The target is a DUF2577 domain-containing protein from Faecalibacterium.

Target sequence: MEANSLKGLFQGLIPPGSAILQGTVTKDDPLEITAANDSKLVISGEQLIVPWHLTDYTTHADYTMGDKGELRDETYTKVDGEHQHVDSRGGDTSKVKHKHYVEKLNAYKMTLKVYNHLQKDDLVYLLSINNGKLYYVLDRVAGQVAGKDI

Starting minibinder: GRRRLSRAELREEDLRVFFRQFEELADRYLREQERLERITDPRERAREKRRVKRELADELSELFAALEEAFGEEELRAFLRSR

Modelled complex:
Amino acid sequence: MEANSLKGLFQGLIPPGSAILQGTVTKDDPLEITAANDSKLVISGEQLIVPWHLTDYTTHADYTMGDKGELRDETYTKVDGEHQHVDSRGGDTSKVKHKHYVEKLNAYKMTLKVYNHLQKDDLVYLLSINNGKLYYVLDRVAGQVAGKDI
Amino acid sequence: GRRRLSRAELREEDLRVFFRQFEELADRYLREQERLERITDPRERAREKRRVKRELADELSELFAALEEAFGEEELRAFLRSR
């Protein structure tokens, strides 16, 4: 009752000529999505609109580890030429090739490449607009997307 | 009649406005597609089609994000899952 009642209420709010559907990505290049409720409805090309975050995109971010943040696995600097340090008592270490453990990472205006394009077999929610003349991908349905692990 | 709407009635009206806005954006895009088909240079036509499509995707994405914030992300996601 409640679930069917809520679904009925929300469907009554969608204007005539629009609908929410589910679909499966059946090809990822060029992108094709087949509607779950009609296997003959194949959506592609200019009628299929995909938001930027469901593509491979480049962005920029600051990254600051919080007090309780830690790098996953031990992280070290690259081994470089011989150098030495002054220890905490003022003595010098030997000149040797070595690496340093990185305990924290803070980065300013780093460039990120995010690989998030839709792939074959991804499940998506679609908004059908204007009697099926245009389809907008709202987002992935949870499942095979790496975001479920994140 | 509905000068003093309840909170639930206000959310319902907001949802109708959002879906109308999705339709208005789509109608504008479809008119732009018709205009772009009249561009005779195939390379210019393809570039303009890609630009307009990207702009629409950005606008729809912003509108959907606003819908999620206004309606409640969890409630909207539950509705989508019930589809």
């Amino acid at each position: 009752m409640e679930a069917n009642s809520l679904k009925g209420l929300f469907q009554g709010l969608i204007p005539p000529g629009s609908a929410i559907l589910q679909g499966t990505v059946t090809k990822d290049d060029p992108l094709e999505i087949t509607a779950a409720n009609d296997s003959k409805l194949v959506i592609s090309g200019e009628q299929l609109i995909v938001p930027w975050h469901l593509t491979d995109y480049t962005t920029h971010a600051d990254y600051t580890m919080g007090d309780k943040g830690e790098l996953r696995d031990e992280t070290y600097t690259k081994v470089d030429g011989e150098h030495q340090h002054v220890d905490s008592r003022g003595g010098d270490t030997s000149k040797v090739k070595h690496k340093h453990y990185v305990e924290k990472l803070n980065a300013y205006k780093m460039t990120l490449k995010v690989y998030n394009h839709l792939q074959k077999d991804d499940l998506v929610y679609l908004l059908s607009i204007n009697n099926g003349k245009l389809y907008y991908v709202l987002d992935r349905v949870a499942g095979q997307v790496a975001g479920k692990d994140i | 009649g509905r000068r003093r709407l309840s909170r639930a009635e206000l959310r319902e009206e907001d949802l109708r406005v959002f879906f109308r806005q999705f339709e208005e954006l789509a109608d504008r895009y479809l008119r732009e597609q018709e205009r772009l088909e009249r561009i005779t240079d195939p390379r210019e036509r393809a570039r303009e089609k890609r630009r307009v499509k990207r702009e629409l995707a950005d606008e729809l994405s912003e509108l959907f994000a606003a819908l999620e914030e206004a309606f409640g992300e969890e409630e909207l996601r539950a509705f989508l899952r019930s589809r």

All structures and binding outcomes here are computed, and none was checked by experiment.

## Trial 1

The predicted outcome of Phe71→Tyr + Phe79→Leu was a large loss of binding. Both binder phenylalanines had rested against target Phe10. Tyr71 found no stable contact, while Leu79 kept Phe10 but traded target Ile20 for Leu6 and Lys7. Binder Arg83 also lost Ile20. This greasy patch may suit plain aromatic rings, though neither substitution was tested alone.

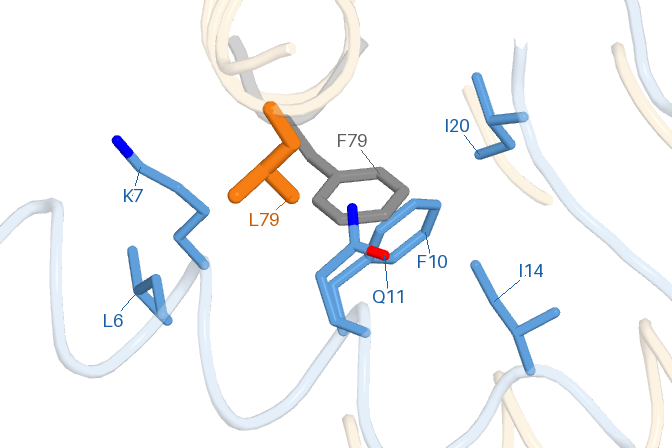
Phe79→Leu, with the old side chain gray, the new one orange and target residues, including Phe10 and Ile20, blue. These views use one predicted model apiece and draw its polar contacts as dashes; the text counts only contacts that most of the models share.

## Trial 2

The computed effect of Glu23→Leu + Lys53→Tyr was strongly unfavorable, and the binder could not be placed reliably. Glu23 had lain against target Pro15. Lys53 had touched target Ile49 and hydrogen-bonded to the backbone of Gly45 and Leu48, which a rigid tyrosine would probably struggle to reproduce.

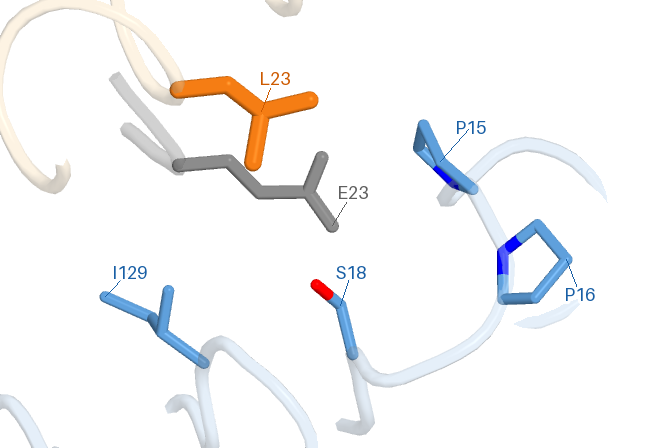
Glu23→Leu beside target Pro15, Pro16, Ser18 and Ile129.

## Trial 3

Introducing Arg81→Met decreased predicted affinity. In the binder's third helix, arginine had only grazed target Gln22 and Tyr125, whereas methionine settled against Tyr125. These contacts do not explain the loss.

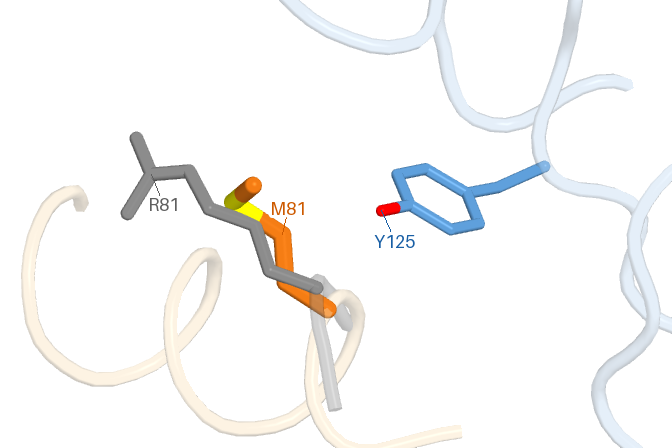
Arg81→Met beside target Tyr125.

## Trial 4

Gln33→Leu + Phe64→Gln seemed to help binding in the model, and this design became the current lead. Leu33 leaned on target Glu46, which glutamine had hardly reached. Gln64 kept the phenylalanine's contact with target Leu138, packed against Tyr136, and hydrogen-bonded to both Tyr136 and the Leu138 backbone. An amide plausibly suits the polar groups along this strand, but the credit belongs to the pair.

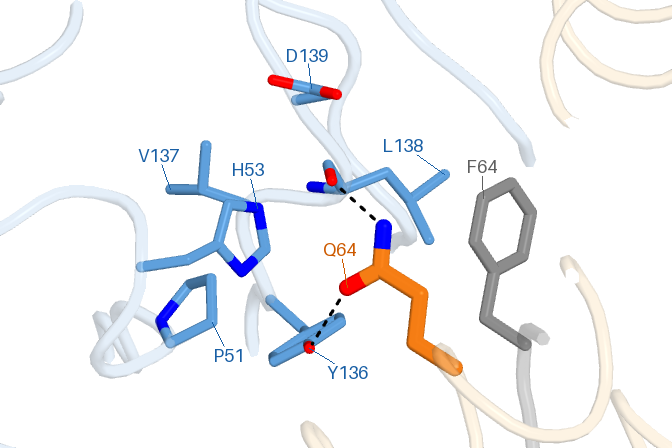
Phe64→Gln near target Tyr136, Val137 and Leu138.

## Trial 5

After Leu33→His + Gln64→Asp, predicted affinity fell sharply, leaving no trustworthy binding arrangement. Histidine replaced the leucine that lay against target Glu46. Aspartate is shorter than glutamine and normally cannot donate a hydrogen bond, so it may have been unable to maintain the link to the target's Leu138 backbone.

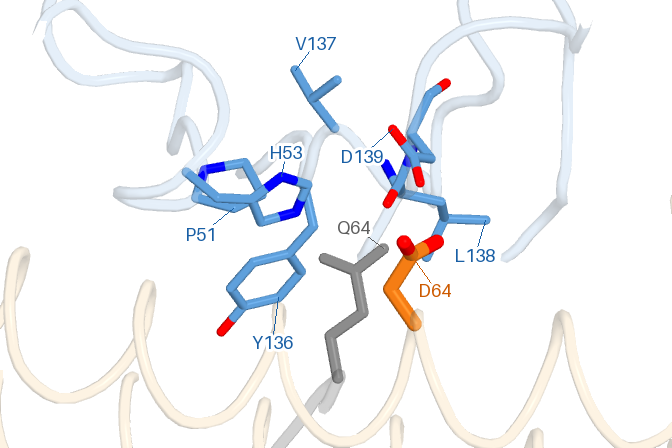
Gln64→Asp near target Tyr136, Leu138 and Asp139.

## Trial 6

With Lys49→Ala + Leu56→Met, the binder was predicted to hold the target much less firmly. Both positions lie in its second helix. Alanine gave up the lysine's salt bridge to target Glu46, and Met56 lost the leucine's steady contact with target Ile49. Binder Leu60 picked up Ile49, apparently without making good the damage.

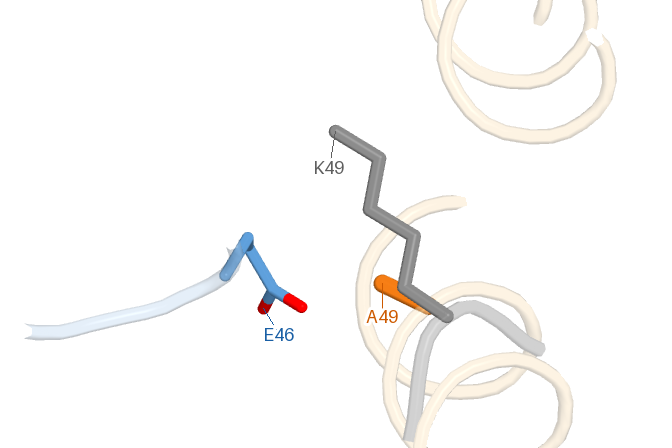
Lys49→Ala beside target Glu46.

## Trial 7

The outcome of Ser61→Tyr was no real change in predicted binding, so it was not kept. Serine had touched target Pro51, while tyrosine also covered Trp52 and His53. The backbone hydrogen bond to target Tyr136 shifted from binder Leu60 to Tyr61. Covering more of this loop was not enough by itself.

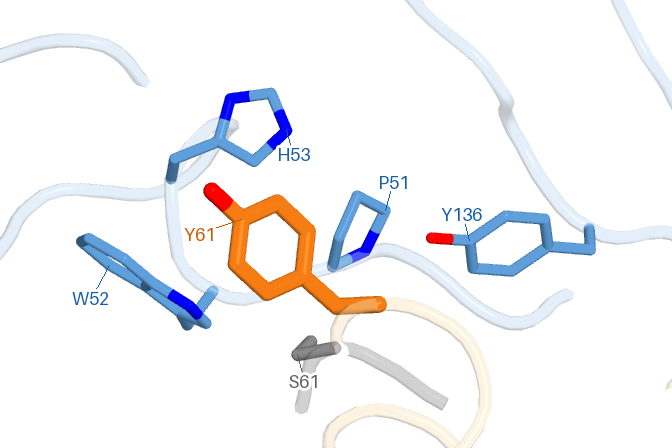
Ser61→Tyr near target Pro51, Trp52, His53 and Tyr136.

## Trial 8

The modelled effect of Glu23→Arg on binding was unfavorable. Arginine left target Pro15 and hydrogen-bonded to Asn130 instead. Elsewhere, binder Ser61 gained a hydrogen bond to the target's Trp52 backbone, but binder Gln64 stopped packing against Leu138. The new polar contacts may have been worth less than the lost packing.

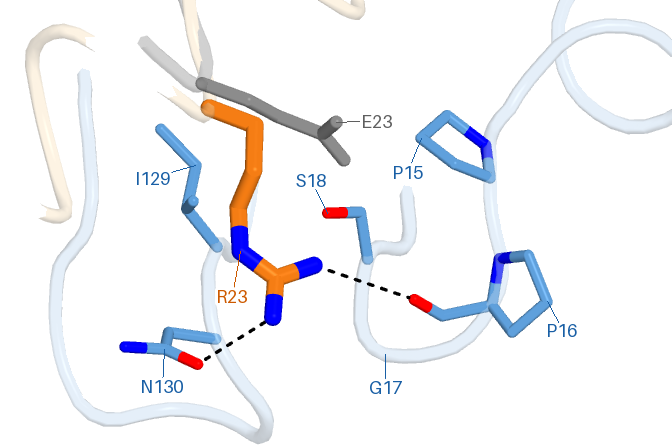
Glu23→Arg near target Pro15, Ser18 and Asn130.

## Trial 9

Introducing Glu12→Phe + Gln64→Lys lowered the computed affinity. Phe12 kept the glutamate's contact with target Leu13 and added Leu9. Lys64 preserved the packing and the bond to the target's Leu138 backbone, but lost glutamine's hydrogen bond to Tyr136, as did the backbone of binder Leu60. Lysine may be an incomplete substitute for the amide, although Phe12 could also be responsible.

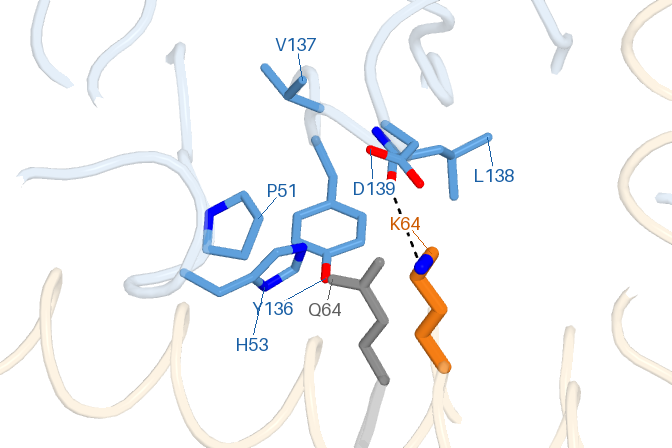
Gln64→Lys near target Tyr136 and Leu138.

## Trial 10

Ser61→Ile + Arg81→Phe looked binding-neutral in the prediction. Ile61 extended the serine's contact from target Pro51 to Trp52, and Phe81 lay against target Tyr125, which arginine had only brushed. The extra hydrophobic contact brought no net benefit.

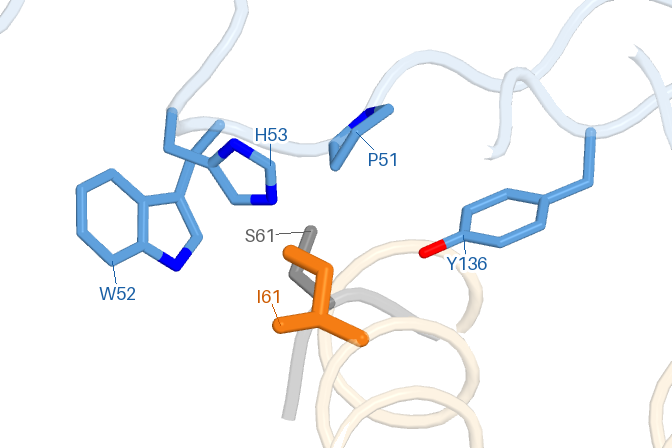
Ser61→Ile beside target Pro51 and Trp52.

## Trial 11

After Arg16→Lys + Ser61→Glu, predicted affinity held steady. Lys16 touched target Leu13 just as arginine had. Glu61 reached beyond target Pro51 to hydrogen-bond with the backbone of Trp52 and His53, while binder Leu60 lost its backbone bond to Tyr136. Position 61 appeared to tolerate very different chemistries.

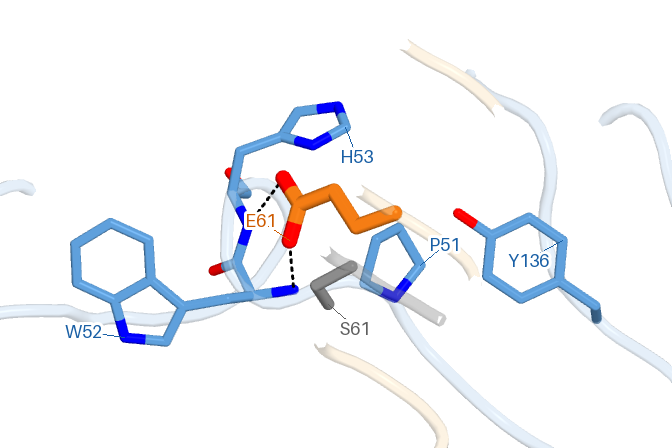
Ser61→Glu near target Pro51, Trp52 and His53.

## Trial 12

With Ala57→Trp, the binder was expected to hold the target far less firmly, and no dependable complex emerged. The alanine had sat just within reach of target Ile49 and Val50. That slight contact probably marked a tight space with no room for an indole ring.

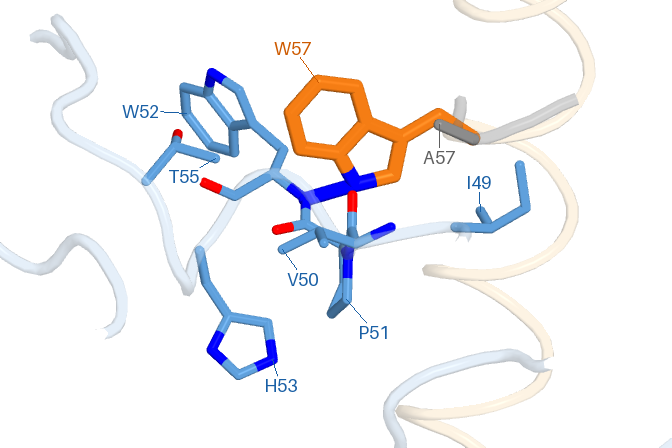
Ala57→Trp near target Ile49, Val50 and Pro51.

## Trial 13

The outcome of Arg81→Ile was essentially unchanged predicted binding. Where arginine had skimmed target Tyr125, Ile81 hydrogen-bonded to it through its own backbone. That bond requires no particular side chain and brought no evident gain.

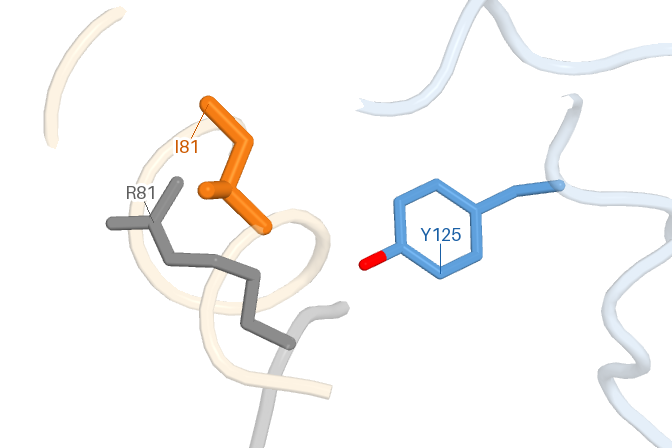
Arg81→Ile beside target Tyr125.

## Trial 14

The predicted effect of Phe22→Met + Ser61→Tyr was favorable, making this design the current lead. Met22, in the binder's first helix, touched target Leu127 and Tyr136 as phenylalanine had. Tyr61 again spread from target Pro51 to Trp52 and His53. Since Tyr61 alone had been neutral, the gain points to Met22 or to the combination. A flexible methionine may fit this hydrophobic strand surface better than a rigid ring.

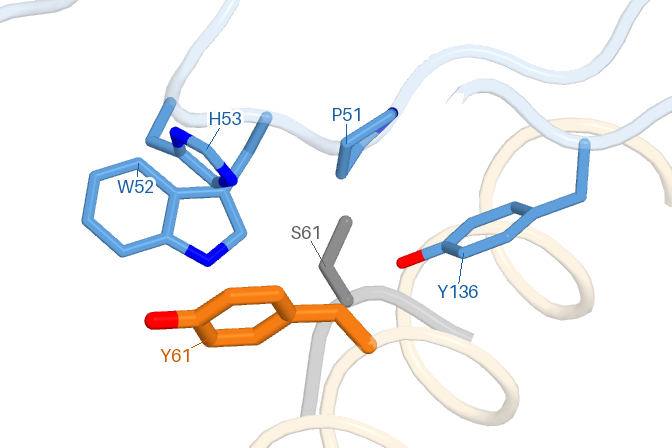
Ser61→Tyr near target Pro51, Trp52, His53 and Tyr136.

## Trial 15

Introducing Leu60→Met increased predicted affinity, and it was carried into the current lead. Both side chains lay against target Tyr136. Elsewhere, binder Leu30 gained contact with target Asn130, and binder Phe79 lost target Lys7. Methionine may nestle more comfortably against the tyrosine ring, but the contacts give no clear explanation.

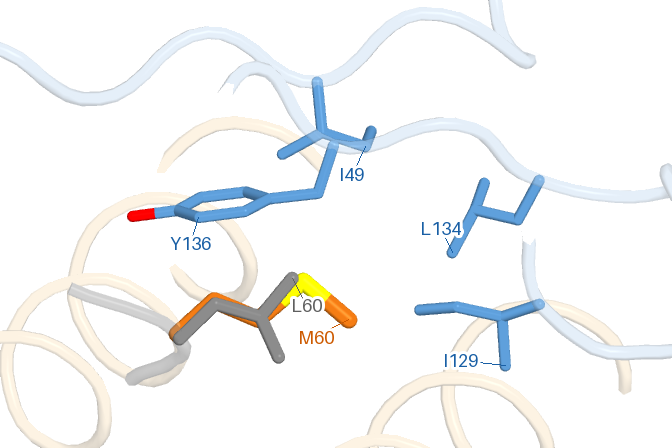
Leu60→Met near target Ile49, Leu134 and Tyr136.

## Trial 16

Glu23→Asn + Arg81→Lys seemed to make little difference to modelled binding. Asn23 kept the glutamate's hydrogen bond to target Ser18 but gave up its packing against Pro15 and Ile129. Lys81, like arginine, scarcely touched target Tyr125. The packing at position 23 therefore looked dispensable here, perhaps because the Ser18 bond survived.

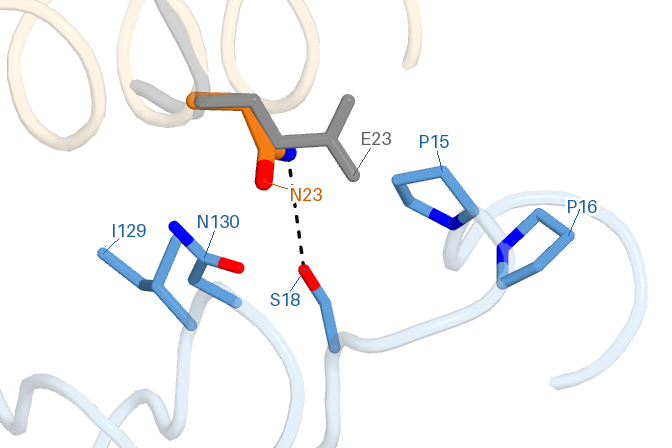
Glu23→Asn near target Pro15, Ser18 and Ile129.

## What the predictions favor

The best design came from trial 15 and carried Phe22→Met + Gln33→Leu + Leu60→Met + Ser61→Tyr + Phe64→Gln. It had a confidently modelled interface and was predicted to bind far better than the starting binder.

Final sequence: GRRRLSRAELREEDLRVFFRQMEELADRYLRELERLERITDPRERAREKRRVKRELADEMYELQAALEEAFGEEELRAFLRSR

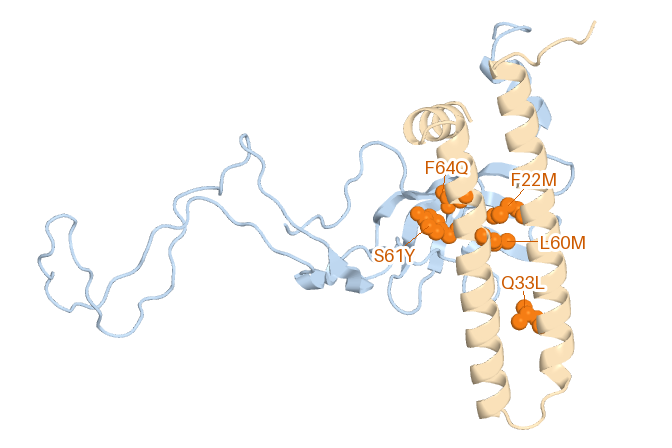
The final complex, with the target pale blue, the binder pale orange and the side chains that differ from the start as orange spheres.

On the target's strands around Leu127, Tyr136 and Leu138, the predictions favor flexible hydrophobic side chains with an amide alongside: binder Met22, Met60 and Gln64. At the target's Phe10 and Leu13 helix, they favor retaining hydrophobic cover from binder Leu15, Phe19, Phe71 and Phe79. Around target Gly45 to Ile49, they favor binder Lys49 for the Glu46 salt bridge, Lys53 for backbone hydrogen bonds, and Tyr29, Leu33 and Leu56 for packing. Several of these preferences rest on paired substitutions, and Leu15, Phe19 and Tyr29 were never varied.

Binder position 23 seems best served by glutamate or asparagine, which can bond to target Ser18. Position 61 is permissive, and nothing tried at 81 helped. The predictions argue against tryptophan at 57, arginine at 23 and methionine at 81, and, less certainly, against a charged replacement for Gln64.